# Shaping a minibinder against a Halobacteriales regulator

The binder covers a largely nonpolar surface on a predicted transcriptional regulator from Halobacteriales. Two short helices and their loops, near the start of the target chain, form one side, and a helix near its end forms the other. Every structure and outcome here is a computer prediction, not a measurement.

Target sequence: MNDPDPQRFRSLMLADEPGFEDVLTCVFSIQPHESRTYLALLERPNSTTEELARTTGRDRSNVSRSLATLREKGLASRRRHLLDGGGHVYRHEPTPLSEAKALMHRTLDEWCAYVHGRIDEFGE

Starting binder, 85 residues: PSKRASRILLKLAAAFRLFLPFESGENVNEGVDFLFEVAEEDDDEEEEVNAHLLAFAEAIKSGNKEKALEALVSLMDIYKEEENQ

Predicted structure:
């Protein structure tokens, strides 16, 4: 949450018609490509990193890092799946959209509570 | 959230994120300059929101924590009103 540079959101703040991707980016304090990865995962649950890389047009290592951020923020989880020929692969599940929206509402409530608390402390 | 509510939320998020390092004593000049640029855009639909964003940026630049908090509350109130429509 402590990201002091609003210029990283410059294109979003200047956009005429911000969408849900932009709201995710701002509320969860993630990158636009990470929000796109979450939305891609919502469309294709149970995806591997490689499948998401194809879907989003990004290389695998960048998508892997995006998925780690999404897991840290509570927007994704992963399960290990054994392959028929041995070895394993991770498949990723998105946090359901309704739950992600609840997290966003909670975050906004925390922002409001913080500000009101700071106002209440003023002059003491 | 509606398209207008999303625009307001983005400005609120930027202001809130700048307020935290401002309170901790970090240098926020680049962020303040950017908020001035955003708030000064000629957009009749966003006149009220941009006025509060400008007041916030001016408060941060002058070190006025109370006025910065008042501007944040105003932005939050406008967002909540818009979200309920």

Each candidate carries edits to the binder and is compared with the parent, the best design so far.

## The rim of the interface

Would L20H+P21I bind better or worse than the parent? In binder helix 1, Leu20 rests on target Tyr114 and Pro21 grazes target Pro4. Predicted binding is about the same, so the parent stays. Ile21 meets target Pro4 and Pro6, but binder positions 16 and 20 both lose Tyr114. Gain and loss may cancel.

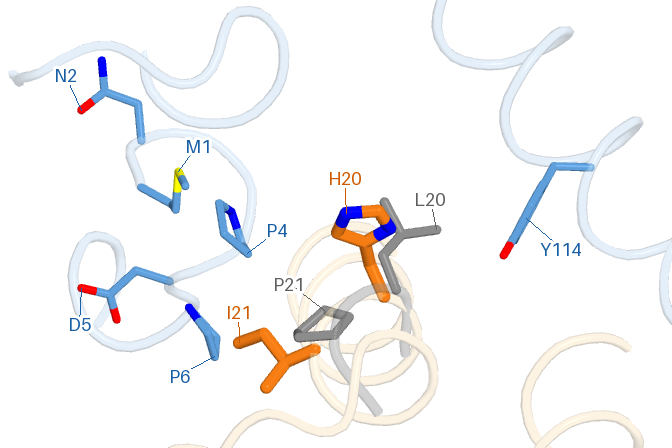
L20H+P21I near target Pro4, Pro6 and Tyr114, with old side chains gray, new ones orange and target residues blue. The close-ups each come from a single predicted structure, whose polar contacts are dashed; the description keeps to bonds found in a majority of the models.

Does K3R+L10Y+E37K hold the target more tightly? In binder helix 1, Lys3 pairs with target Glu17, and Leu10 contacts target Pro18, Asp22 and Cys26. Binder Glu37, in helix 2, pairs with target Arg10. Seemingly not: the predicted grip loosens. No reliable pose emerges, though tyrosine's bulk and a lysine facing Arg10 are both suspects.

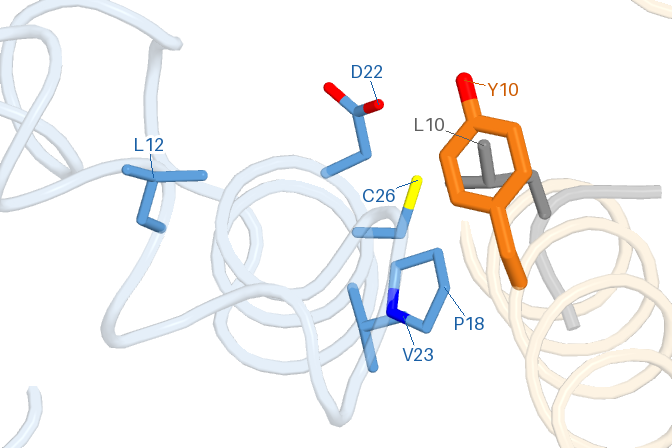
L10Y beside target Leu12, Pro18, Asp22, Val23 and Cys26.

Is a colleague right to expect poorer binding from K80W? Binder Lys80, in helix 4, only brushes target Cys112. Yes, predicted binding drops. The model cannot place this candidate confidently, and so marginal a contact does not explain why.

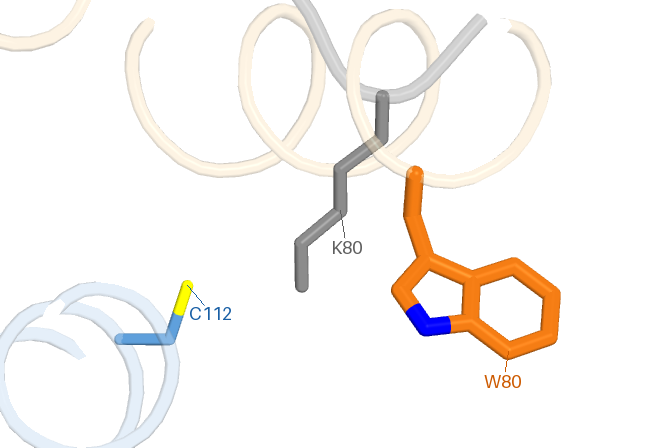
K80W near target Cys112.

Is it true that E23L binds about as well as the parent? Binder Glu23, in helix 1, hydrogen-bonds to target Tyr114 and forms a salt bridge with target Arg118. No, it is predicted to bind worse. Its pose is uncertain, but leucine can supply neither polar interaction, which probably accounts for the decline.

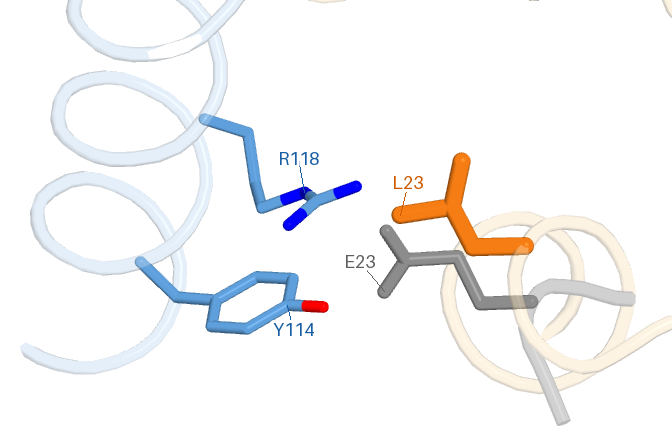
E23L with target Tyr114 and Arg118.

## Around the target's first helix

Would R7W+L35T+V38F be a better or worse choice to order? Binder Arg7, in helix 1, lies against target Pro18. In helix 2, Leu35 has no lasting target contact and Val38 touches target Met13. Worse, by prediction, and no dependable pose results. The aromatics may crowd the site, or threonine may weaken the helix.

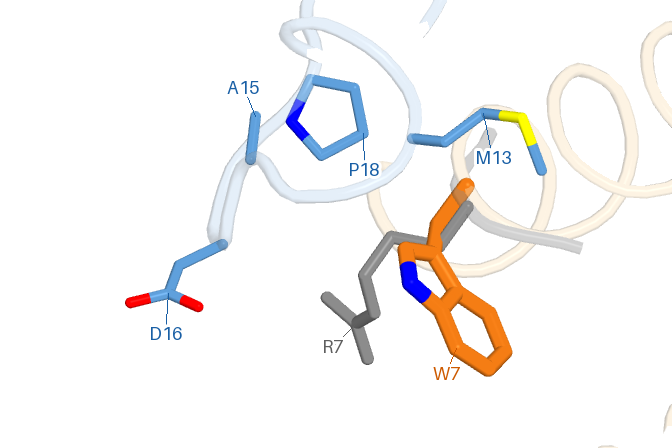
R7W laid onto the parent's pose, near target Met13, Ala15, Asp16 and Pro18.

Does A14F+G31I+E66L tighten the hold? Binder Ala14 (helix 1) touches target Met13, Gly31 (helix 2) skims target Pro6, and Glu66 (helix 4) lies on target Phe122. Seemingly yes: predicted binding improves greatly, and this candidate becomes the parent.

Phe14 spans target Pro6, Phe9 and Met13, Ile31 reaches target Pro6 and Gln7, and Leu66 keeps Phe122. Binder Arg17 gains a hydrogen bond to target Val27's backbone, while binder Glu37 loses its salt bridge. Fuller nonpolar coverage probably helps, though no single edit can take the credit.

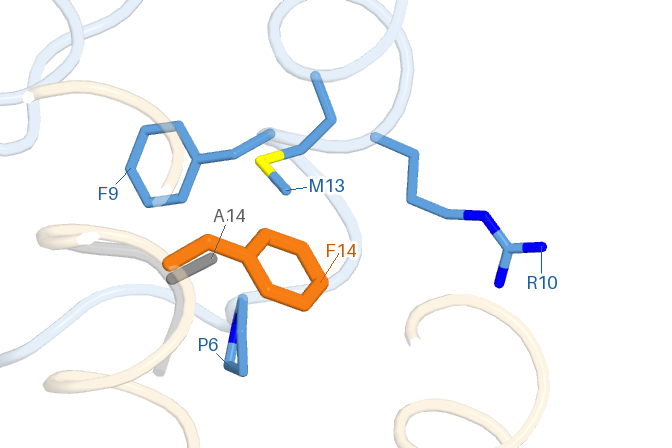
A14F among target Pro6, Phe9, Arg10 and Met13.

Should we expect K11Y+F14L+M76I to bind more poorly? Binder Lys11, in helix 1, touches target Met13, which Phe14 also covers along with target Pro6 and Phe9. Binder Met76, in helix 4, spans target Trp111, Cys112 and Val115. Yes, predicted binding falls sharply. Tyr11 hydrogen-bonds to Met13's backbone, but Leu14 trades Pro6 for target Leu12 and Cys26, and Ile76 retains only Cys112. The shorter side chains may leave gaps.

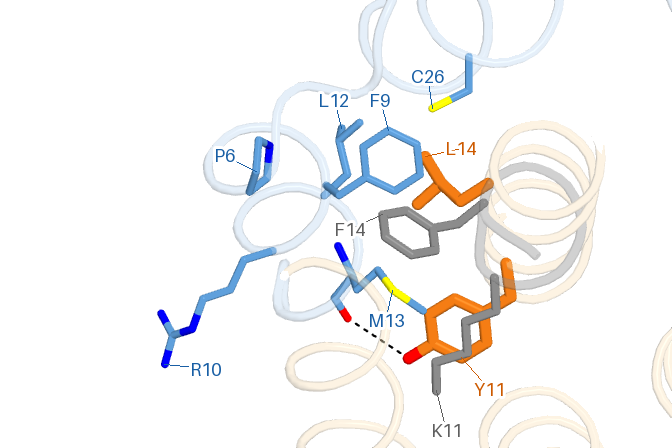
F14L+K11Y with target Pro6, Phe9, Arg10, Leu12, Met13 and Cys26.

## Helix 4 and the nonpolar face

Do E70L and the parent bind about equally? Binder Glu70, in helix 4, makes no consistent contact with the target. No, the candidate is predicted to bind far worse. It has no trustworthy pose, and the contacts offer no explanation.

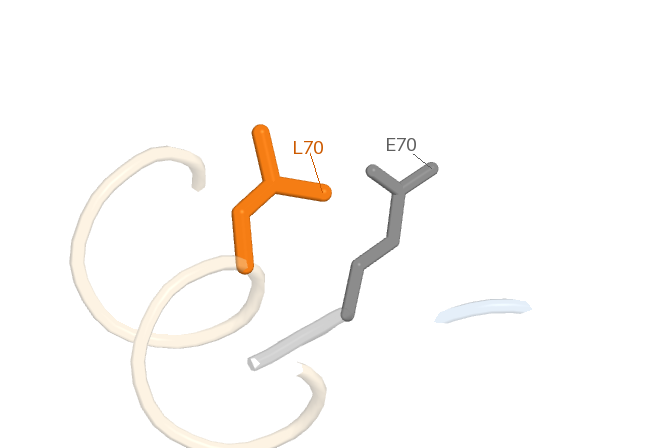
E70L, with no target residue close enough to draw.

Would F16A+E83P raise or lower binding? Binder Phe16, in helix 1, nestles against target Trp111, Tyr114 and Val115, while Glu83, in helix 4, brushes target His105. Predicted binding drops steeply, and the model finds no convincing placement. Alanine may leave a cavity and proline may disrupt the helix, but their effects cannot be separated.

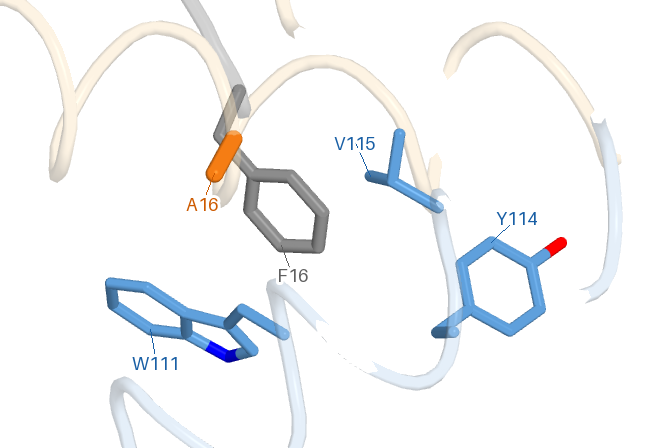
F16A facing target Trp111, Tyr114 and Val115.

Does F34K grip more firmly? Binder Phe34, in helix 2, lies across target Arg10 and Met13. Seemingly not: the modelled grip is much looser. Lys34 touches target Pro6 and Arg10 but leaves Met13, and binder Phe14 loses Pro6. Replacing a nonpolar ring with a positive charge beside arginine is the likely cost.

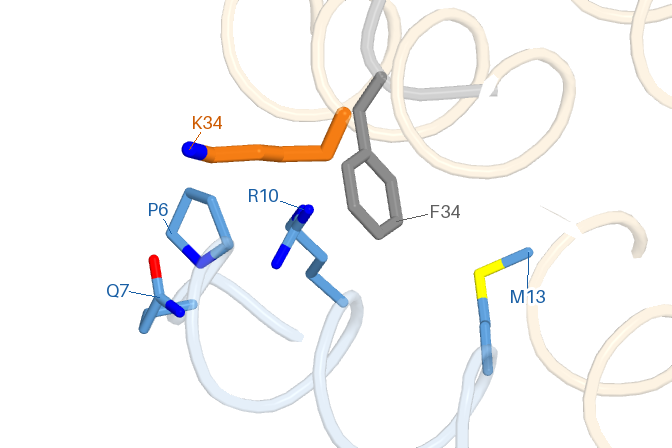
F34K near target Pro6, Gln7, Arg10 and Met13.

Would a colleague be right that L53V+Y79M weakens binding? Binder Leu53, in helix 3, grazes target Met13, and Tyr79, in helix 4, leans on target Leu108. Yes, predicted binding is far poorer, with the pose unresolved. Smaller side chains might loosen either the binder's core or the Leu108 contact.

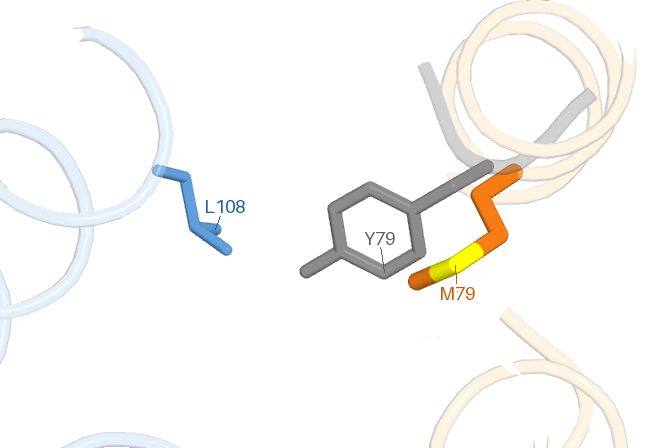
Y79M laid onto the parent's pose, beside target Leu108.

Is L9F+F14E an even match for the parent? In binder helix 1, Leu9 contacts target Val27 and Leu108, and Phe14 covers target Pro6, Phe9 and Met13. No, computed binding is far worse. Binder Phe9 adds target Val23 and Trp111, but Glu14 gives up Pro6 and sits among target Phe9, Leu12 and Met13. Burying a charge there is probably costly, although the new ring may also crowd its neighbours.

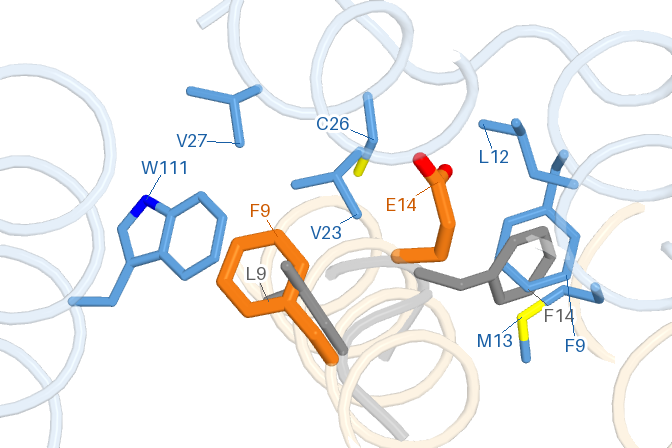
F14E+L9F with target Phe9, Leu12, Met13, Val23, Cys26, Val27 and Trp111.

Does ordering L69R promise better or worse binding? Binder Leu69, in helix 4, fits against target Val115, Arg118 and Ile119. The prediction is much worse, with no credible pose. Arginine would bring charge into a nonpolar patch beside another arginine, a plausible mismatch.

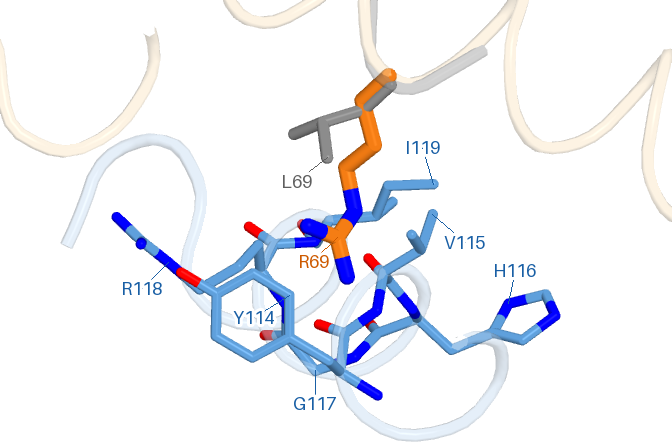
L69R laid onto the parent's pose, along target Tyr114 to Ile119.

## Helix 1 and its neighbours

Does R17I hold on more tightly? Binder Arg17, in helix 1, touches target Phe9, Ser29 and Trp111 and hydrogen-bonds to the backbone of target Cys26 and Val27. Seemingly not: predicted binding weakens greatly. Ile17 contacts only target Pro4 and Phe9. It lacks arginine's reach and hydrogen-bond donors, which probably anchor the binder at the end of that target helix.

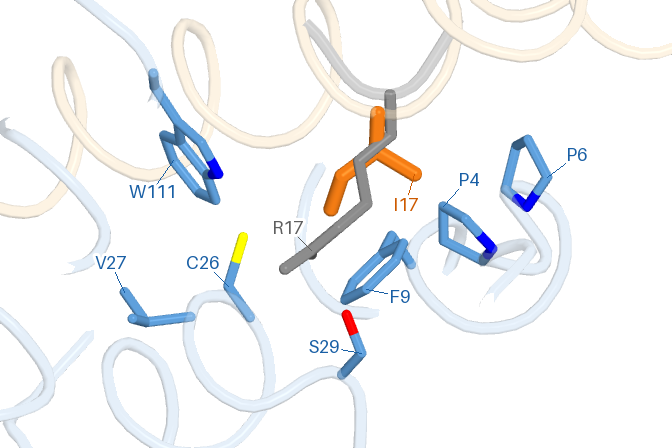
R17I with target Pro4, Pro6, Phe9, Cys26, Val27, Ser29 and Trp111.

Is it fair to expect poorer binding from L35W? Binder Leu35, in helix 2, has only a glancing contact with target Met13. Yes, predicted binding is far weaker. Trp35 settles against Met13, but binder Arg17 loses its backbone hydrogen bonds and its contact with target Trp111. The large ring may shift the binder enough to dislodge that anchor.

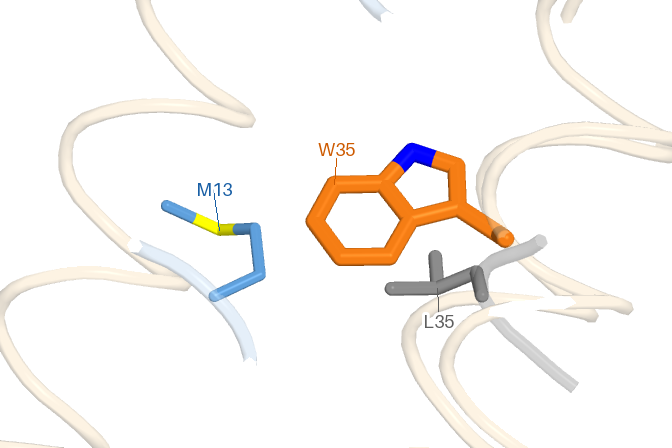
L35W beside target Met13.

Does K3R+P21M bind about as well as the parent? In binder helix 1, Lys3 forms a salt bridge with target Glu17, and Pro21 has no persistent target contact. It is predicted to bind better and becomes the parent. Arg3 lies against Glu17 without the salt bridge, Met21 reaches target Pro6, and binder Leu66 gains target Ile119. Added packing may help, although Ile21 also reached Pro6 in a candidate with no net gain. Neither edit is tested alone.

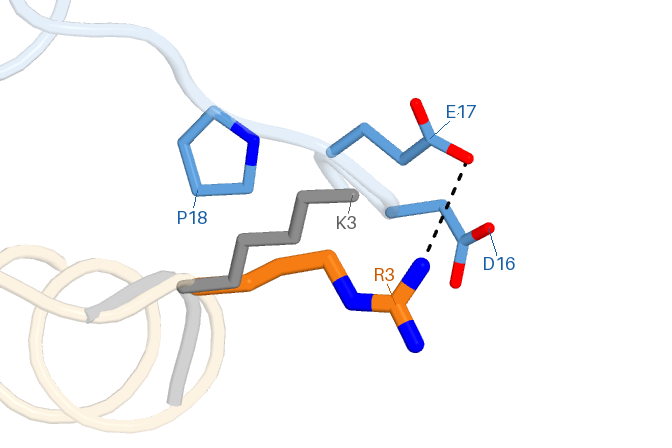
K3R near target Asp16, Glu17 and Pro18.

Would L10I bind better or worse? Binder Leu10, in helix 1, sits among target Leu12, Pro18 and Cys26. Predicted binding improves, and the edit is kept. Ile10 retains those partners and adds target Met13, while binder Arg3 gains a salt bridge and a backbone hydrogen bond with target Asp16. Isoleucine's earlier branch may fit this hollow more snugly.

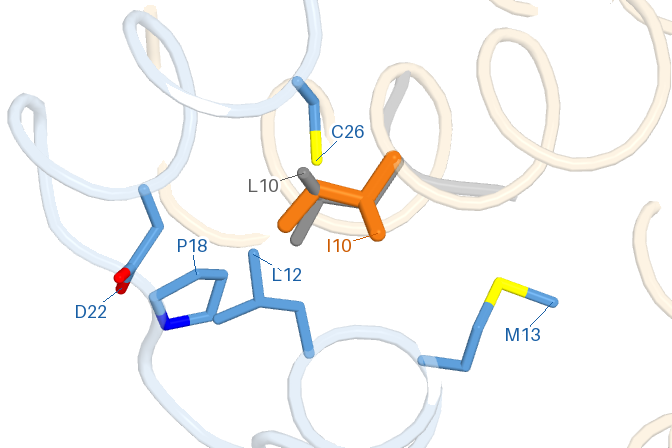
L10I among target Leu12, Met13, Pro18, Asp22 and Cys26.

## What the target asks of a binder

The best design carries K3R+L10I+A14F+P21M+G31I+E66L. Its interface is modelled with confidence, and it is predicted to bind far better than the starting binder.

Final sequence: PSRRASRILIKLAFAFRLFLMFESGENVNEIVDFLFEVAEEDDDEEEEVNAHLLAFAEAIKSGNKLKALEALVSLMDIYKEEENQ

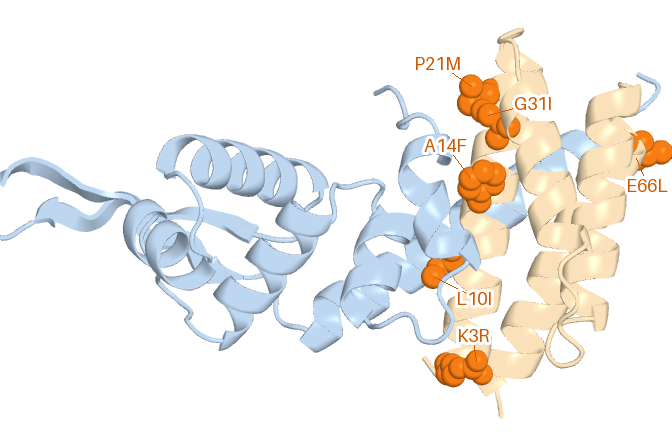
The final complex, with the target pale blue, the binder pale orange and side chains that differ from the start as orange spheres.

The predictions favor nonpolar cover on both sides of the site. Binder Ile10, Phe14, Met21, Ile31 and Phe34 cover the target's first helix. Binder Phe16, Leu66, Leu69, Met76 and Tyr79 follow the helix running from target Leu108 toward Phe122. Single edits support isoleucine at 10, phenylalanine at 34 and leucine at 69; the evidence for the others comes from combined edits.

They also favor keeping the polar anchors: binder Arg17 for the backbone of target Cys26 and Val27, and binder Glu23 for target Tyr114 and Arg118. A positive side chain at binder position 3 suits the target's acidic loop.

They argue against positive charge at binder positions 34 and 69, nonpolar replacements for Arg17 or Glu23, and tryptophan at 35 or 80. Even a position without steady target contact, such as binder Glu70, can be costly to change.